Editing a nanobody against the toxin MazF

The target is the toxin MazF from the Terrabacteria group.

Target sequence: MSRAVLDQGDIVWINFDPQKGHEQKGRRPAVVLSNADANRLLNTRAILCPISNTDKGIPTQPKLDGRTKTQGVVLCDQVRTVDIVARKAEFIEVMPRDILLEVSDIVYSFIEPL

Starting nanobody, numbered sequentially along the chain: QVQLQESGGGLVQAGGSLRLSCATSTHRRRPLMTAWFRQAPGKEREFVAVLSSTGSFTDYANSVKNRFTISRDNAKNTVYLQMNSLKPEDTAVYYCAATFKVLFRFPEELFDNWGQGTQVTVSS

Folding the sequences together gives this model.
């Protein structure tokens, strides 16, 4: 079942083309981190992290587990704002809360004032 | 801030097992990394094991690999250290420590929240 409005924790297919630098390329799963209030303000944009099948075993890459059909690790250092309409986002499933909280806290730790 | 309390220490025979517990309490964010350190008399505090918030990342000191397992119970906000095949050289005060930073190396100075420690004594 598709969703008309994406929400925090939604895992989506999204098109990352065109790609620059070390960012993930092509159509990949990603998790929406922006909450419903932020998504309302941003209309067609959302803040998300890509999910990769390449697991480097490092602490910035929380692993998905058997509670999701989507497999891989969340690339917390590749958080970005994208236009989800232009990039044809398509809902897959909802990320388990404990993993979502870890992803959110890692991203926050990158930007919190020191 | 986060408060940490260790429990489960005691006296055990060589070859035996103990499980240490680290209860955490926080008003807001959970720690991103929780670790165990230990300090034997007259020695520097040394890293033992570390676990990320969901447990998807763990790492261990070489001296305890395959004998110790770090884990957590998300429902109880408790991190455990299961210590098997204990040796007299494992005798130490064991400390739980936490940080709200992602770490790739685990020196003690990068952890800013510490418990008071629990004594483990392994007799031969």
């Amino acid at each position: 079942m598709s969703r008309a409005v994406l929400d925090q924790g939604d895992i989506v297919w999204i098109n990352f083309d065109p790609q620059k630098g070390h960012e993930q390329k092509g159509r990949r799963p990603a998790v929406v981190l922006s909450n419903a209030d932020a998504n309302r303000l941003l209309n067609t944009r959302a803040i998300l992290c890509p999910i990769s099948n390449t697991d480097k075993g490092i602490p910035t890459q929380p692993k998905l587990d058997g509670r999701t059909k989507t497999q891989g690790v969340v690339l917390c250092d590749q958080v970005r704002t994208v236009d989800i309409v232009a990039r044809k986002a398509e809902f897959i499933e909802v990320m388990p809360r404990d993993i979502l909280l870890e992803v959110s806290d890692i991203v926050y730790s990158f930007i919190e004032p020191l | 801030q986060v408060q940490l309390q260790e429990s489960g220490g005691g006296l055990v025979q060589a070859g035996g097992s103990l499980r240490l517990s680290c209860a955490t309490s926080t008003h807001r964010r959970r720690p991103l990394m929780t670790a165990w350190f230990r300090q034997a008399p007259g020695k520097e505090r040394e890293f033992v094991a570390v676990l990320s918030s969901t447990g998807s990342f763990t790492d261990y000191a070489n001296s305890v690999k395959n004998r110790f397992t770090i884990s957590r119970d998300n429902a109880k906000n408790t991190v455990y250290l299961q210590m098997n095949s204990l040796k007299p050289e494992d005798t130490a005060v064991y400390y739980c420590a936490a940080t709200f930073k992602v770490l790739f190396r685990f020196p003690e100075e990068l952890f800013d929240n510490w418990g008071q420690g629990t004594q483990v004594t392994v007799s031969s």

All structures and binding changes here are computed predictions, not measurements.

1. R29Y/F100Y is predicted to render the binder far less potent at binding the target. Binder R29, in CDR1, forms salt bridges with target D105 and E112 and lies against target Y108, while binder F100, in CDR3, only grazes target S109. Tyrosine cannot supply arginine's charge, but the variant has no reliable pose to show which edit matters. The starting design remains the running best.

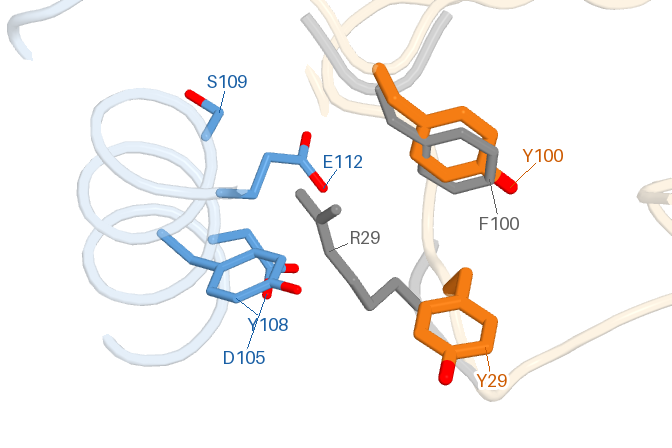
R29Y/F100Y is overlaid on the earlier pose near target D105, Y108, S109 and E112, with old side chains gray, new ones orange and target residues blue. In every panel, a dashed line is a polar contact in that particular model; the discussion ignores those that don't recur across predictions.

2. S52Y likely disfavors complex formation strongly and is dropped. Binder S52, in CDR2, makes only glancing contact with target E102. No dependable pose emerges for the tyrosine, but a plausible inference is that this spot has little room for a large side chain.

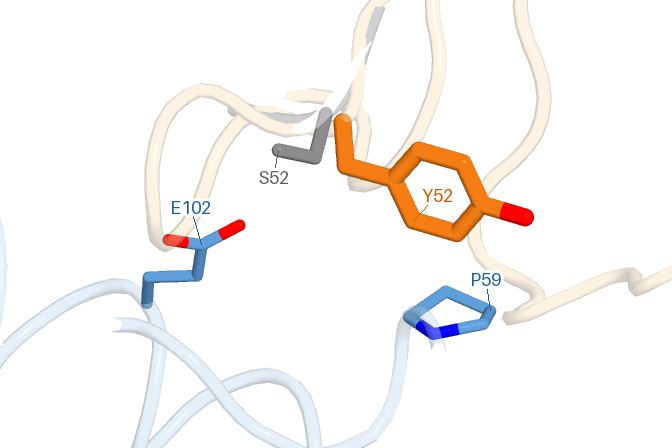
S52Y is overlaid on the earlier pose near target P59 and E102.

3. Variant R29F/S52K/S53K has much lower predicted affinity than the running best and is discarded. It removes the binder's R29 salt bridges and replaces two CDR2 serines, of which S53 hydrogen-bonds to target E102 through its backbone. Lysines might seem good partners for that glutamate, but their length could outweigh their charge. The model cannot place the variant with confidence, and the three effects cannot be separated.

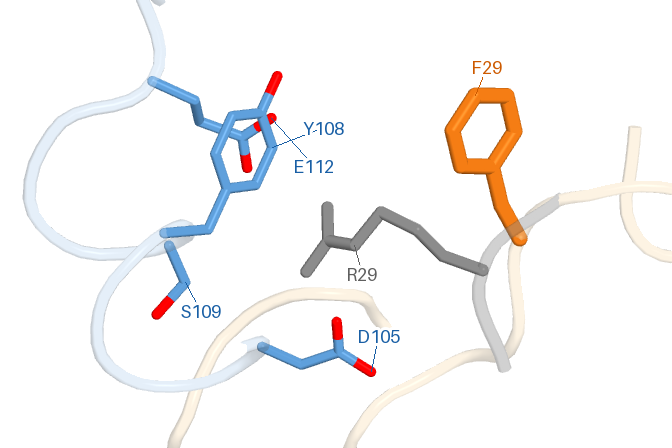
R29F is overlaid on the earlier pose near target D105, Y108 and E112.

4. L32D/V102E renders the binder far less potent in the prediction and is not kept. Binder L32 rests on target D105 and I106, and binder V102 on target P59 and I106. The new contacts are uncertain, but carboxylates are costly to bury against nonpolar residues, and target D105 could also repel them.

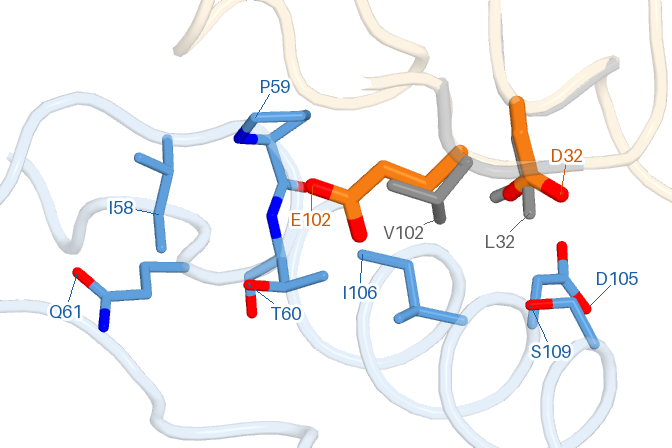
L32D/V102E is overlaid on the earlier pose near target P59, D105 and I106.

5. R29Y alone likely disfavors complex formation by a wide margin, so the running best stands. No trustworthy pose is found, showing that this edit can unsettle the starting design without F100Y. In this particular background, the binder may depend on the arginine's salt bridges to target D105 and E112.

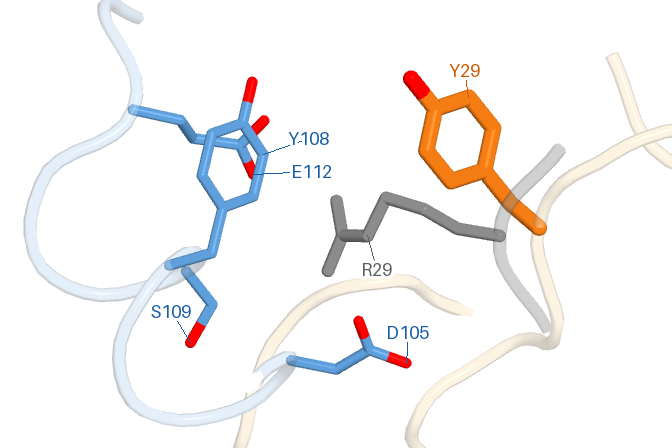
R29Y is overlaid on the earlier pose near target D105, Y108 and E112.

6. For variant T54R/F57L, predicted affinity is far below that of the running best, and it is set aside. Binder T54 fits against target I99 and hydrogen-bonds to target E102, while binder F57 covers the target loop at G57, I58 and P59. Arginine could crowd the first site, and leucine lacks a flat ring for the second. With no firm pose, either could be responsible.

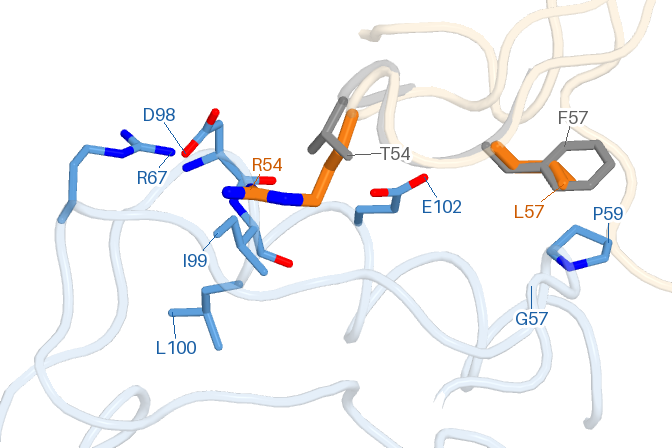
T54R/F57L is overlaid on the earlier pose near target G57, P59, I99 and E102.

7. S53E/T54N/V102L is expected to make the binder much less potent and is rejected. Binder S53 and T54 both hydrogen-bond to target E102, and binder V102 sits against target P59 and I106. The variant's placement is unresolved. Possible causes include a new negative charge beside the target glutamate, the loss of threonine's compact shape, and leucine's extra bulk.

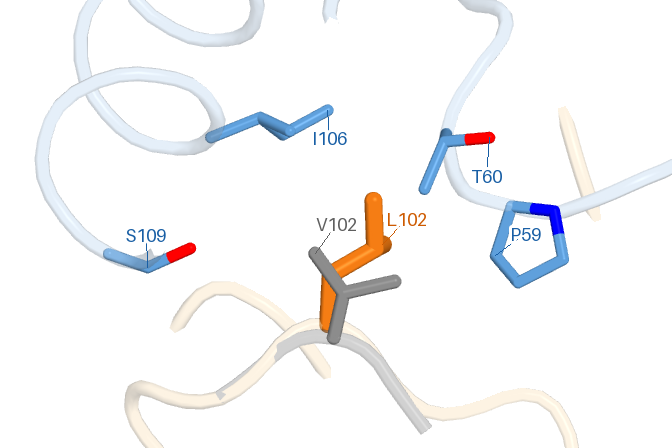
V102L is overlaid on the earlier pose near target P59 and I106.

8. S53Q/F100K/F104I likely favors complex formation and becomes the running best. Binder Q53 keeps the serine's backbone hydrogen bond to target E102 and adds bonds to that residue's backbone and to target D105. Binder T54 also gains a backbone bond to target E102. In CDR3, K100 brushes target S109 as the phenylalanine did, and I104 retains target P59 but gives up I58 and T60. Glutamine's longer, neutral amide seems well suited to this acidic helix, although no variant isolates its contribution.

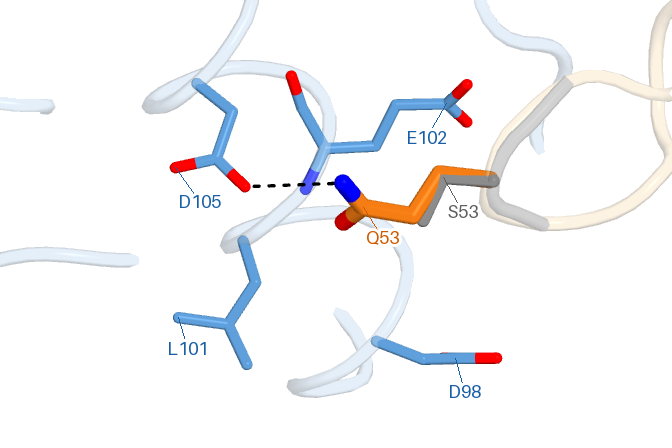
S53Q is shown near target D98, L101, E102 and D105.

9. Variant Q53W/F57Y has far lower computed affinity than the running best and goes no further. Tryptophan replaces the binder amide that helps link target E102 and D105, and tyrosine adds a hydroxyl to the binder ring lying on target I58 and P59. Lost hydrogen bonds or crowding could explain the result, but there is no credible pose to check.

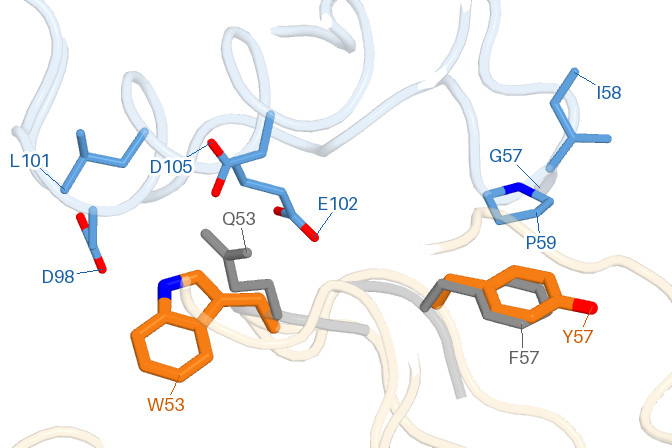
Q53W/F57Y is shown near target I58, P59, E102 and D105.

10. R29Y, now added to S53Q/F100K/F104I, is predicted to render the binder more potent and is carried forward. Beforehand, binder R29 hydrogen-bonds to the backbone of target D105, touches target Y108 and pairs with target E112. Y29 makes no lasting target contact, so the contacts do not explain the gain. The same edit fares very badly in variant 5. Perhaps the intervening edits anchor the binder well enough to make the arginine dispensable, a reason to retest edits when the background changes.

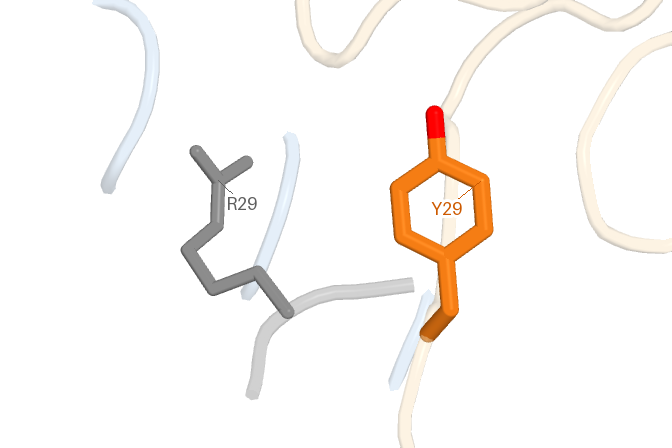
R29Y is shown with the old binder overlaid on the new pose and no target residue close enough to draw.

11. L32E/F57S likely works strongly against complex formation and is dropped. Binder L32 lies on target D105 and I106, where glutamate would bring like charges together. Binder F57 spans target G57 to P59, a surface serine is too small to cover. Both explanations are inferences, since the variant yields no dependable pose.

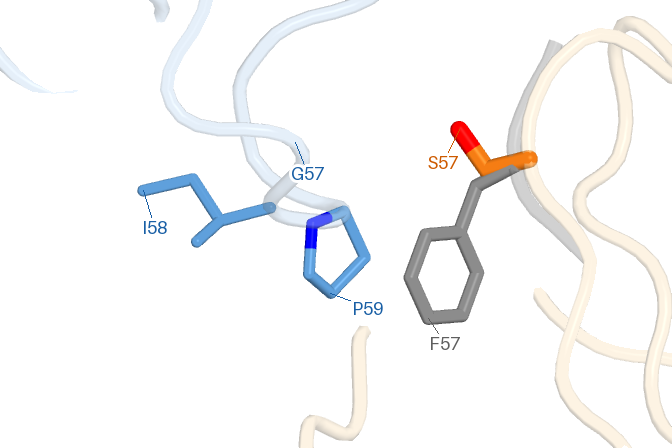
F57S is overlaid on the earlier pose near target G57, I58 and P59.

12. Variant F57M falls far below the running best in predicted affinity and is not kept. This single edit tests the binder ring that rests on target G57, I58 and P59. Methionine is also hydrophobic, yet the model no longer settles on a pose. Phenylalanine's rigid, flat face probably matters, as aromatic rings pack well against proline and glycine.

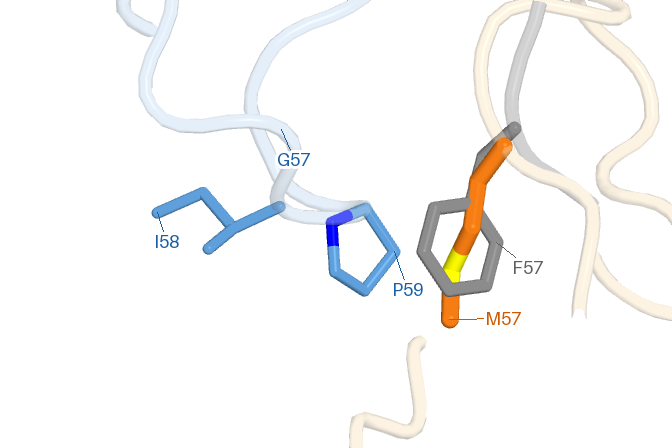
F57M is overlaid on the earlier pose near target G57, I58 and P59.

13. S52R is predicted to leave the binder far less potent and is discarded. Binder S52 barely reaches target E102, and arginine could in principle form a salt bridge there, but no convincing pose results. Together with S52Y, this suggests that small size matters more here than complementary charge.

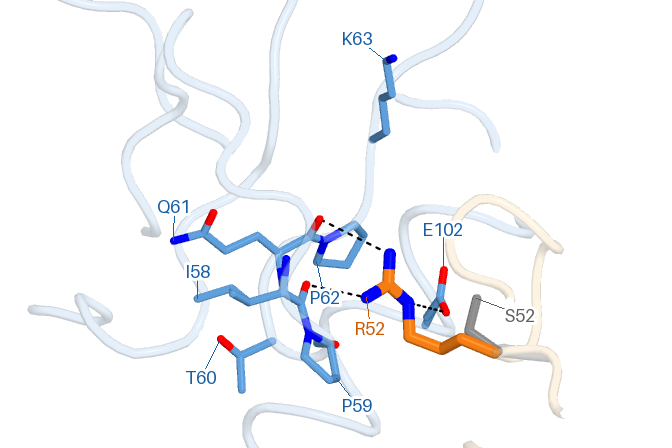
S52R is shown near target P59, K63 and E102.

14. R28T/R105I likely favors complex formation and becomes the running best. Neither binder position, 28 in CDR1 or 105 in CDR3, holds a steady contact with the target before or after, so contacts offer no explanation. Replacing two flexible, charged residues with β-branched ones might alter the loops' shape, but neither edit is tested alone.

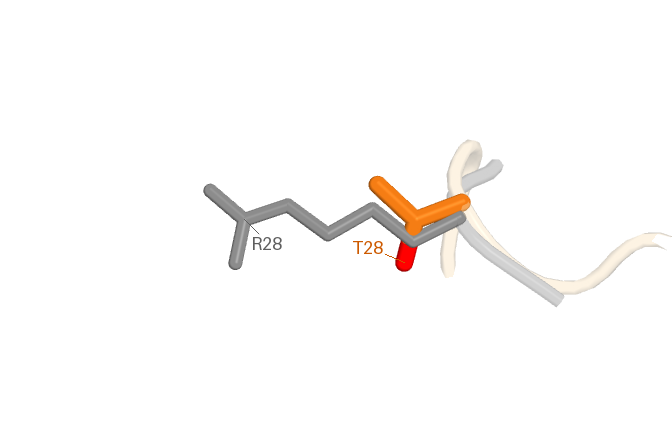
R28T is shown with no target residue close enough to draw.

15. Variant L32Y/F57L/I104V has much lower predicted affinity than the running best and is rejected. It enlarges binder L32, which meets target D105 and I106, and shrinks binder F57 and I104, which both touch target P59. The pose is uncertain. Losing the ring at binder position 57 may suffice, as F57M suggests, though the other edits could contribute.

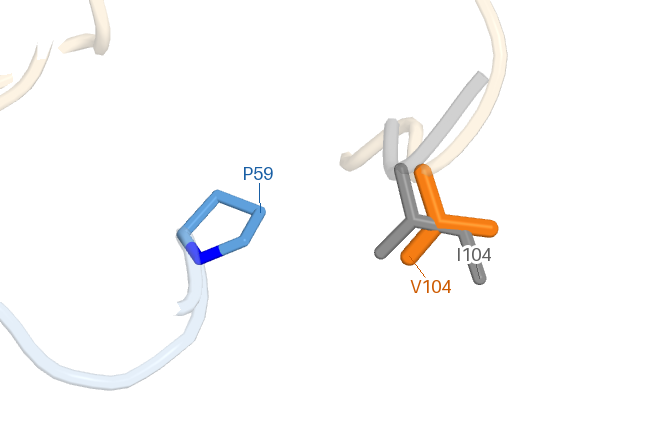
I104V is overlaid on the earlier pose near target P59.

16. L32Y/S56Y is expected to render the binder far less potent and is dropped. Binder S56 sits against target K63 and hydrogen-bonds to its backbone, while binder L32 fits against target D105 and I106. A tyrosine could be too bulky at either site, but without a reliable pose the cause stays open.

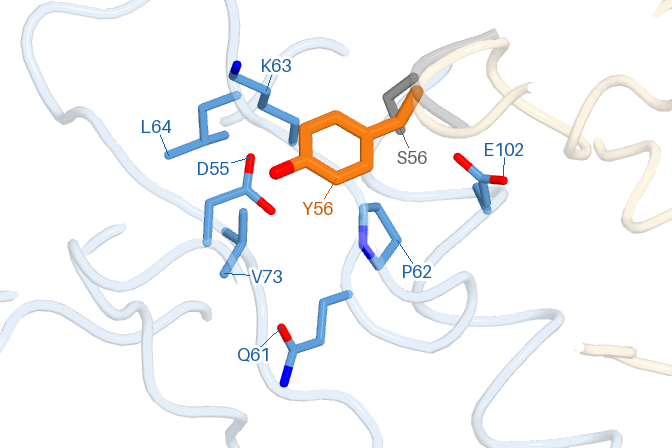
S56Y is overlaid on the earlier pose near target P62, K63 and L64.

The best design overall is variant 14, which carries R28T/R29Y/S53Q/F100K/F104I/R105I. It is predicted to bind far better than the starting design, with moderate confidence in its interface.

Final sequence: QVQLQESGGGLVQAGGSLRLSCATSTHTYRPLMTAWFRQAPGKEREFVAVLSQTGSFTDYANSVKNRFTISRDNAKNTVYLQMNSLKPEDTAVYYCAATKKVLIIFPEELFDNWGQGTQVTVSS

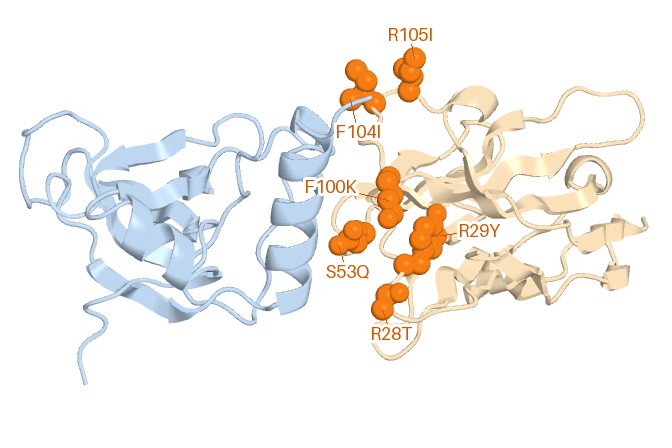
The final complex is shown with the target pale blue, the binder pale orange and side chains that differ from the start as orange spheres.

Against MazF, the predictions favor hydrogen bonds to the acidic helix combined with nonpolar packing around target P59 and I106. On the helix, binder Q53 and T54 offer neutral polar groups to target E102, Q53 also reaches target D105, and binder R30 forms a salt bridge with that aspartate. Binder F57 lays an aromatic face on target G57 and P59, with binder M33, V102 and I104 also surrounding the proline. Binder L32 and V102 cover target I106, and the small binder S56 bonds to the backbone of target K63.

The clearest things to avoid are a large side chain at binder position 52 and the loss of the ring at 57. Acidic residues at binder positions 32, 53 and 102, and bulky ones at 32, 53, 54 and 56, also look unfavorable, though they appear only alongside other edits. The predictions favor keeping binder R29 in the starting design and replacing it with tyrosine once S53Q/F100K/F104I is in place.